Researcher: How does the starting minibinder sit on its target, a DUF3108 domain-containing protein from Neisseriaceae?

Target: MKPYLRALSLNLTIAAFASPVFISSAHAANLPQSASLQYAGHYNGLTLPATMTFTRNGKGYKVVSTIKVPLYHIRFESGGSISGNTIRPSYYKDVRGGKTYAEAKFRGNQVTYGKTGELQTETVGGNISDLFTLAWQLAANDAKLPARLSITNGKKIYPVSGMSKIGSGSYTLNGKATPVEKYRVQRGDDTVTYSFATALGNIPAQISYTDDGKTYDLKLTSVSINGKPVKP

Starting design: SERTETVRRLFRRLFAMVDQNDPDKIKEYLDEMEKDIKAVLSEEVFQELKALMEKVKEAKTPEELRKALAEMARRLFTAMQQEFKNQ

Backbone model:
Amino acid sequence: MKPYLRALSLNLTIAAFASPVFISSAHAANLPQSASLQYAGHYNGLTLPATMTFTRNGKGYKVVSTIKVPLYHIRFESGGSISGNTIRPSYYKDVRGGKTYAEAKFRGNQVTYGKTGELQTETVGGNISDLFTLAWQLAANDAKLPARLSITNGKKIYPVSGMSKIGSGSYTLNGKATPVEKYRVQRGDDTVTYSFATALGNIPAQISYTDDGKTYDLKLTSVSINGKPVKP
Amino acid sequence: SERTETVRRLFRRLFAMVDQNDPDKIKEYLDEMEKDIKAVLSEEVFQELKALMEKVKEAKTPEELRKALAEMARRLFTAMQQEFKNQ
């Protein structure tokens, strides 16, 4: 097993020579204060409107994703802190019809998670996130994966075994092409694919994954950044 | 209203069921939903859905179960949307 080494680990050996020049947050400066995204969502054979909002305030952030089922909205919510290029959730919630269905709370190396009434606590030996926070983490950090990452959907914790860039391409948004960069993240026995619209503030234009043979997909139909509509 | 709560309960069970891989729990969800489906949809649509529900119950492999469940879920969702379009 290869020992874990951080890009900044050298700063403790040569602190006098490297201290200010190796700390940069240029990519974190690219995150908007707010983004409102509309999607056509594919949920296990169904096509439904979906939304994602990202907001930040000081060192805090929140991501809210909603699948618009008539009379029965499904809402995913995550929030936490931003420090430099790192976005760290402190919680994740899966809320269905106004009631929590599954959740996770993160405290240090511990995570308490599960369906309502079935919570358990587990120690995690590295970083932990959720699919929606991870999209914005990748957007902020030039698609660089946090070290020793696991992700949760509130019901399970999945180790992330790797990520690869799978191509550059084009995404058609309302009849107009915009460039995207595509990445595949290996999560447990499944994969997650992210496409980022580099000319539209590097926002997630597409998120696709398979979970237990079930296919989920979000395809961007509109975006507003800092309160203003954005088009290719 | 009682109809609104029945439809909300149907959607809740539908999305909980599609998140389920255990055939026995899926059968429980289908049995619980049958009365609600009959109460809010036409007899013709109910019989169509009942046939799809039987295909879910008869599935022999995880792949067959997933496909049958997706087909049933799509038809039920479409029927419910038609009942509540533009409302």

Modeller: All structures and outcomes here are computed, not measured. The binder engages mainly through helices 1 and 4. On helix 1, Phe11 and Phe15 meet a hydrophobic surface around target Val69, Arg8 hydrogen-bonds to the backbone of target Leu71, and Asp19 forms a salt bridge with target Lys155. On helix 4, Phe77 rests against target Leu46 and Leu48.

Researcher: Does a binder with leucine in place of Phe15 and lysine in place of Ala73 lose predicted affinity?

Modeller: Yes, it does. Phe15 lies among target Tyr43, Leu46, Leu48, Val69 and Ile74, while Ala73 on helix 4 grazes target Leu46. The variant cannot be placed reliably, so lost aromatic packing is only a possible cause, as is the added charge.

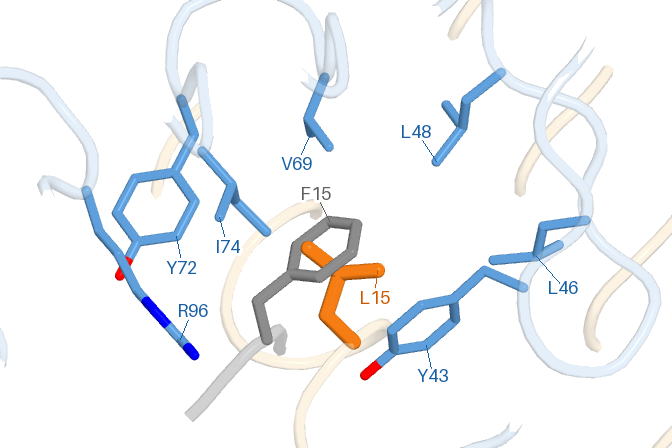
Leucine in place of Phe15 near target Tyr43 and Val69, with the old side chain gray, the new orange and target residues blue. In every panel, a dashed line is a polar contact in that particular model; the discussion ignores those that don't recur across predictions.

Researcher: Would proline in place of Arg12, with glutamine in place of Arg74, likely compromise the binder's hold?

Modeller: Unlikely; the predicted hold stays about the same, so neither is kept. Proline retains Arg12's contact with target Tyr72, while glutamine only skims target Gly45, where Arg74 rested. Arg8's hydrogen bond and Asp19's salt bridge disappear, perhaps offset by new contacts such as Leu14 against target Leu46.

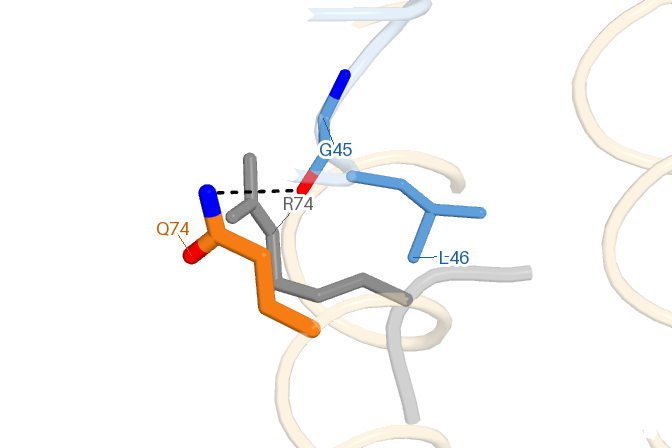
Glutamine in place of Arg74, beside target Gly45 and Leu46.

Researcher: Is it correct that isoleucine in place of Phe15, with asparagine in place of Val18, outperforms the working design?

Modeller: No, it is predicted to underperform. Neither Phe15's packing nor Val18's backbone hydrogen bond to target Lys214 can be followed into the variant, whose placement is uncertain. Both replacements are less suited to a helix than many residues, but the cause is unresolved.

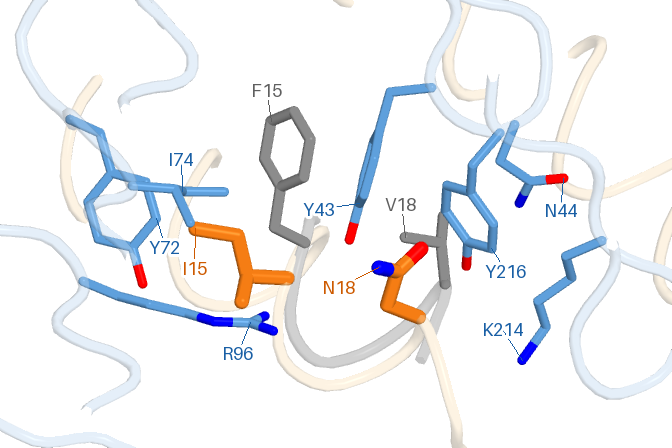
Isoleucine in place of Phe15 and asparagine in place of Val18, overlaid on the earlier pose near target Tyr43 and Lys214.

Researcher: Would the variant with threonine in place of Phe11 bind better or worse?

Modeller: Worse, by prediction. The ring covers target Val69, Pro70 and Tyr72, and without it no dependable binding arrangement emerges. Threonine is probably too small and polar for that loop.

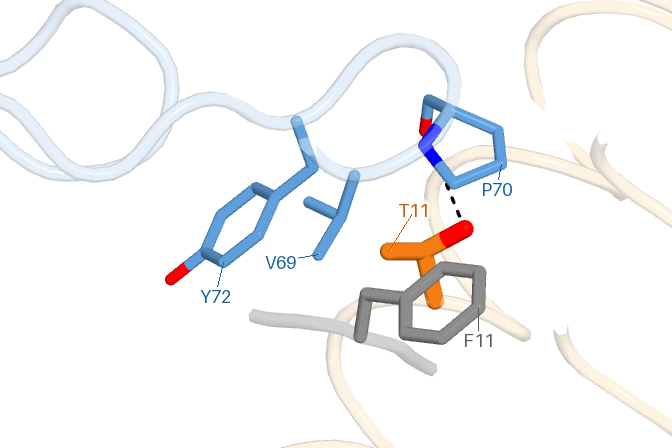
Threonine in place of Phe11, with target Val69, Pro70 and Tyr72.

Researcher: Say whether isoleucine in place of Val7, with leucine in place of Phe11, raises binding.

Modeller: It doesn't; predicted binding is flat, and the starting design stays. Isoleucine meets target Leu71 as valine did. Leucine keeps target Val69 and Tyr72 but misses Pro70, suggesting that a sizeable aliphatic side chain can stand in for this ring.

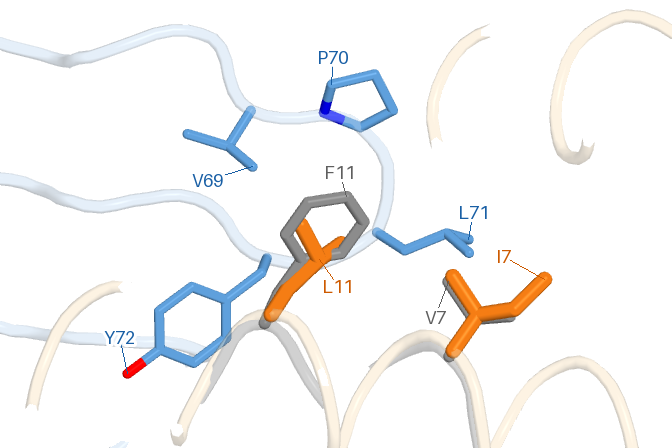
Leucine in place of Phe11 and isoleucine in place of Val7, along target Val69 to Tyr72.

Researcher: Does the binder lose affinity with tryptophan in place of Asp19 and threonine in place of Arg66?

Modeller: Yes, the predicted loss is large. Tryptophan cannot reproduce Asp19's salt bridge to target Lys155, and threonine may fall short of target Gly213, which Arg66 reaches from helix 4. With no trustworthy pose, both explanations are tentative.

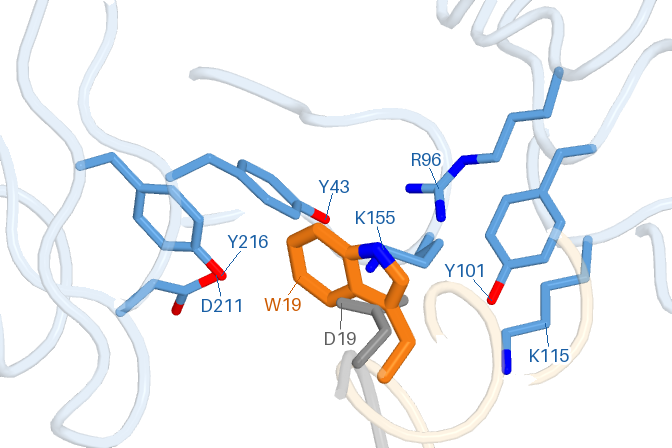
Tryptophan in place of Asp19, overlaid on the earlier pose near target Lys155 and Tyr216.

Researcher: Would methionine in place of Phe77 likely compromise the hold?

Modeller: Unlikely; the hold is predicted to tighten, and this becomes the working design. Methionine lies against target Leu46 and Leu48, as the ring did. Its flexibility may let the interface settle differently: Val18 gains target Leu46 and Asp19 hydrogen-bonds to target Tyr216, although some other helix 1 contacts lapse.

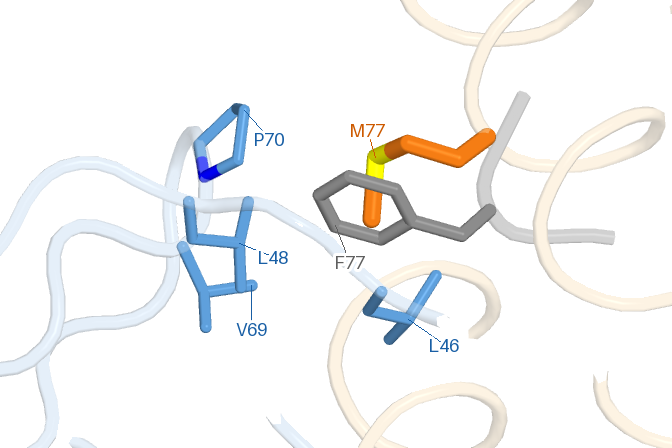
Methionine in place of Phe77, with target Leu46, Leu48, Val69 and Pro70.

Researcher: Is it correct that asparagine in place of Thr4, with leucine in place of Val18, outperforms the working design?

Modeller: Correct; it is predicted to bind better, and both mutations carry forward. Early in helix 1, asparagine sits against target Leu71, which threonine was by now only grazing. Position 18 trades packing against target Leu46 and a backbone hydrogen bond to target Asn44 for a backbone bond to target Lys214. The trial cannot apportion the credit.

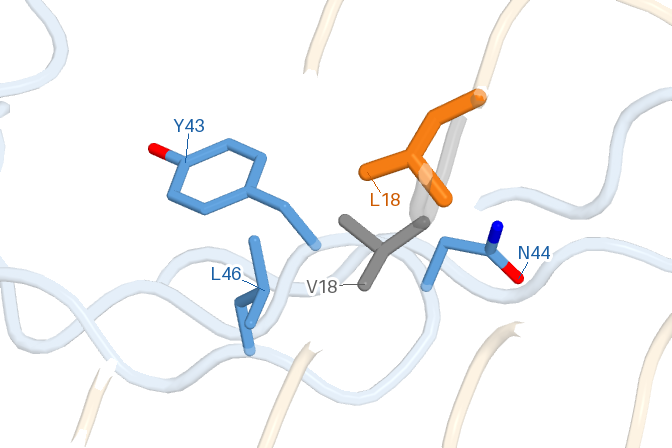
Leucine in place of Val18, near target Tyr43, Asn44 and Leu46.

Researcher: With serine in place of Asn4 and leucine in place of Ala70, would the variant bind the target better or worse?

Modeller: Better in the prediction, so both join the working design. The contacts don't readily explain it. Serine makes less contact with target Leu71, and leucine on helix 4 merely brushes target Asn44 and Gly45, like alanine. Elsewhere, Phe15 gains target Tyr43 and Tyr72, while Asp19 loses its salt bridge to target Lys155.

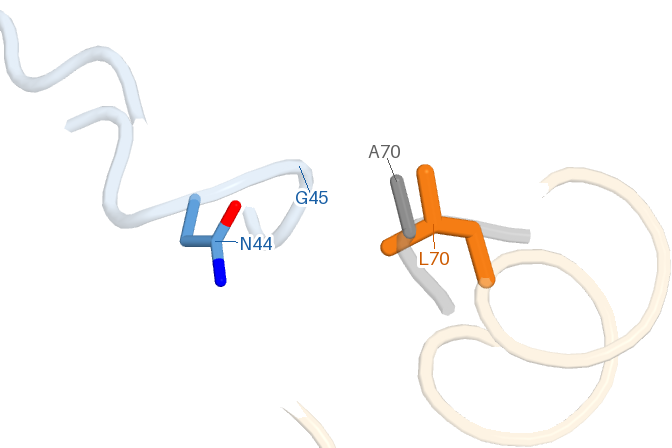
Leucine in place of Ala70, beside target Asn44 and Gly45.

Researcher: Say whether alanine in place of Phe11, with threonine in place of Val45, raises binding.

Modeller: It doesn't; predicted binding falls sharply. Alanine keeps target Tyr72 but gives up target Val69 and Pro70. Binder position 45, on helix 3, has no consistent target contact either way, so the missing ring is the likelier cause, though it isn't isolated.

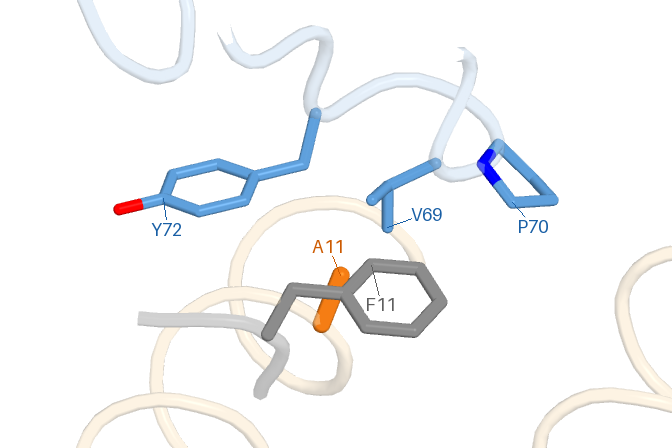
Alanine in place of Phe11, with target Val69, Pro70 and Tyr72.

Researcher: Does the variant with isoleucine in place of Phe15 and tryptophan in place of Met77 lose affinity?

Modeller: Yes, predicted affinity drops. Isoleucine keeps Phe15's partners except target Leu46. Tryptophan adds target Leu46 and Pro70 to methionine's contacts with target Leu48 and Val69, while Phe11 loses target Tyr72. Added bulk may disturb neighbouring packing, but either mutation could be responsible.

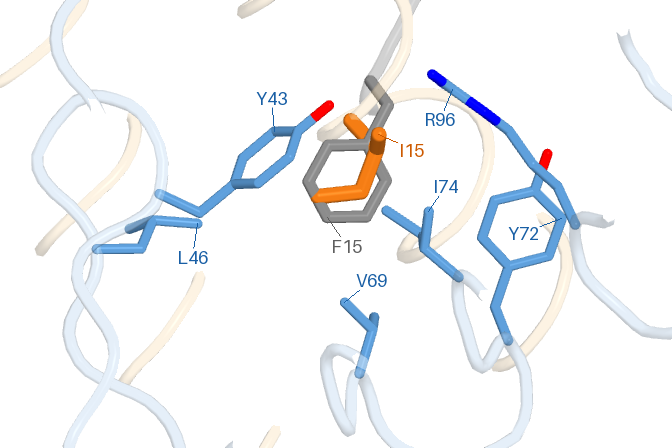
Isoleucine in place of Phe15, among target Tyr43, Leu46, Val69 and Tyr72.

Researcher: Would serine in place of Arg8 likely compromise the hold?

Modeller: Yes, severely, according to the prediction. Arginine hydrogen-bonds to the backbone of target Leu71, whereas serine scarcely reaches that residue or target Tyr72. This lone mutation shows that Arg8 matters, probably because its long side chain carries a hydrogen-bond donor out to the loop.

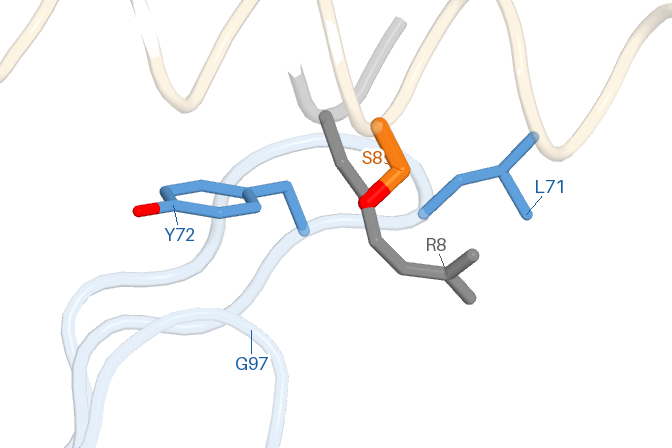
Serine in place of Arg8, near target Leu71, Tyr72 and Gly97.

Researcher: Is it correct that leucine in place of Arg8, with isoleucine in place of Arg74, outperforms the working design?

Modeller: No, it is predicted to underperform by a wide margin. Leucine lies against target Leu71 and Tyr72, and isoleucine keeps target Leu46. But the arginines' hydrogen bonds to the target backbone, at Leu71 and Gly45 respectively, are gone. Hydrophobic contact seems a poor substitute at one or both sites.

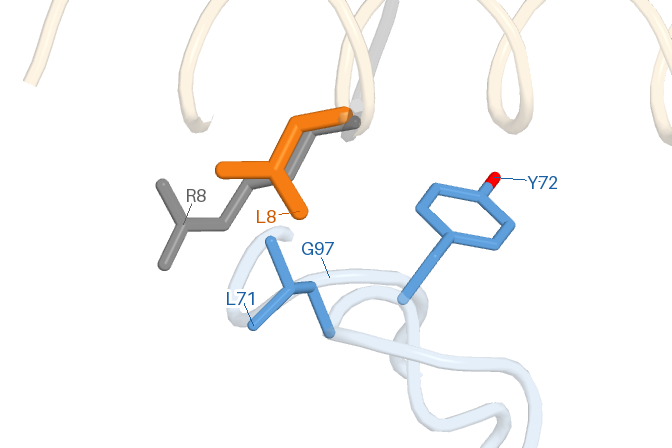
Leucine in place of Arg8, near target Leu71, Tyr72 and Gly97.

Researcher: Would the variant with glutamate in place of Ala73 and valine in place of Gln87 bind the target better or worse than the working design?

Modeller: Worse, as modelled. Where alanine only grazed target Leu46, glutamate hydrogen-bonds to target Tyr43 and Asn44, and valine at the binder's tail keeps glutamine's contact with target Leu71. However, the binder shifts: Arg8 loses its bond to the target backbone, and Phe15 leaves target Tyr43 and Leu46. The new bonds may not repay those losses.

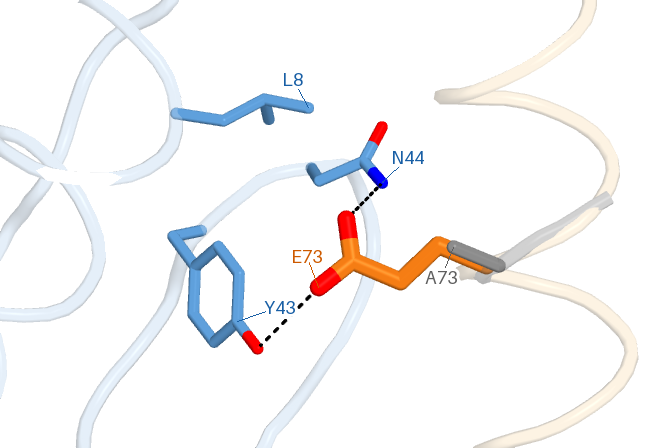
Glutamate in place of Ala73 near target Tyr43 and Asn44, with the old binder overlaid on the new pose.

Researcher: Say whether leucine in place of Phe15, with lysine in place of Arg74, raises binding.

Modeller: It doesn't; it greatly lowers predicted binding. Leucine loses the ring's contacts with target Leu46 and Val69. Lysine touches target Gly45 but lacks arginine's hydrogen bond there and its contact with target Leu46. Both mutations look conservative, yet each may sacrifice useful reach.

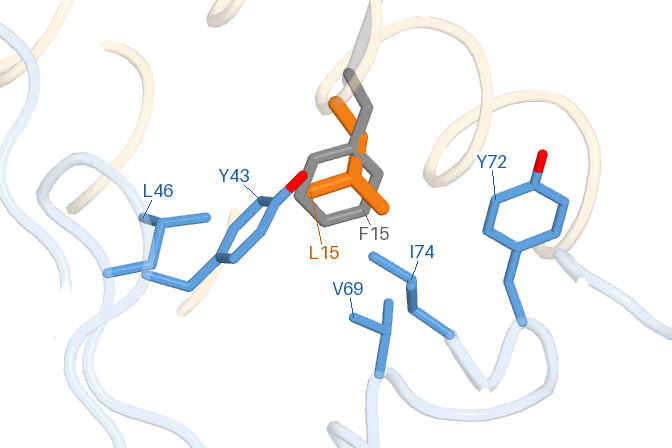
Leucine in place of Phe15, among target Tyr43, Leu46, Val69 and Ile74.

Researcher: Does the binder lose affinity with glutamine in place of Val7 and methionine in place of Arg12?

Modeller: Yes, computed affinity falls steeply. Methionine preserves the contact with target Tyr72, but polar glutamine hardly engages target Leu71, where valine nestled. Neighbouring Arg8 also loses its hydrogen bond, suggesting that this stretch of helix 1 fits the loop less well.

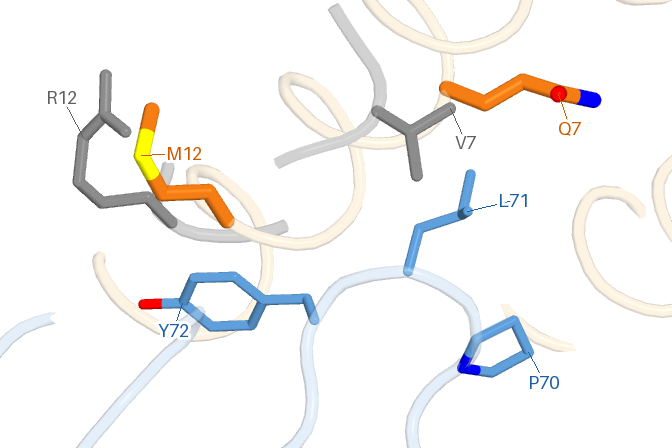
Glutamine in place of Val7 and methionine in place of Arg12, beside target Pro70, Leu71 and Tyr72.

Researcher: Would proline in place of Arg8 likely compromise the hold?

Modeller: Yes, a much weaker hold is predicted. Proline cannot donate a hydrogen bond to the backbone of target Leu71 and makes only glancing contact with the loop. It may also strain helix 1, although serine's result suggests that losing arginine is enough.

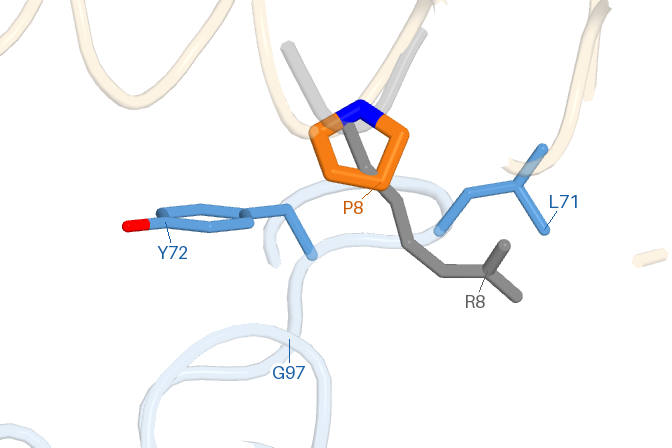
Proline in place of Arg8, near target Leu71, Tyr72 and Gly97.

Researcher: Which design comes out best overall?

Modeller: The one with serine in place of Thr4, leucine in place of both Val18 and Ala70, and methionine in place of Phe77. It is predicted to bind far better than the start, with a confidently modelled interface.

Final design: SERSETVRRLFRRLFAMLDQNDPDKIKEYLDEMEKDIKAVLSEEVFQELKALMEKVKEAKTPEELRKALLEMARRLMTAMQQEFKNQ

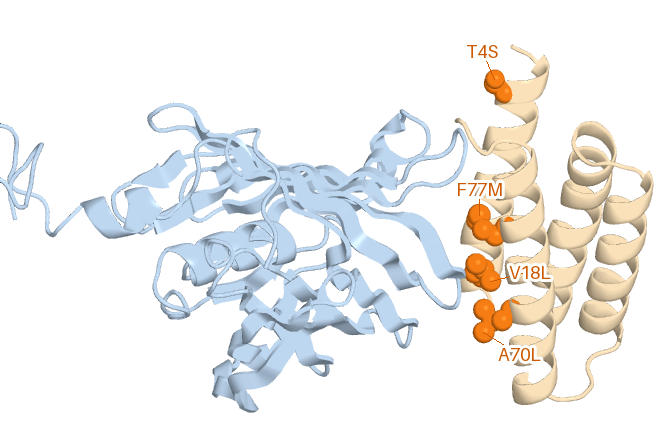
The final complex, with the target pale blue, the binder pale orange and side chains that differ from the start as orange spheres.

Researcher: What does this target want from a binder?

Modeller: The predictions favor hydrophobic cover for the target's Val69 to Tyr72 loop and the adjoining strands. On helix 1, that means valine or isoleucine at position 7, phenylalanine or perhaps leucine at 11, and phenylalanine at 15. Every replacement of Phe15 fares worse, though always alongside another mutation. On helix 4, flexible methionine is preferred to phenylalanine at 77.

Around that patch, they favor Arg8 reaching the target backbone, although one variant that retains the arginine loses the bond without net cost. The cases for Arg74, and for Asp19, which finally pairs with target Lys214, are less certain: neither is changed alone, and glutamine at 74 is tolerated in the starting background. Ser4, Leu18 and Leu70 belong to favored pairs, with no individual credit.

The predictions argue against small or polar side chains at binder position 11, against replacing Arg8, and against gaining peripheral hydrogen bonds at the expense of the central packing.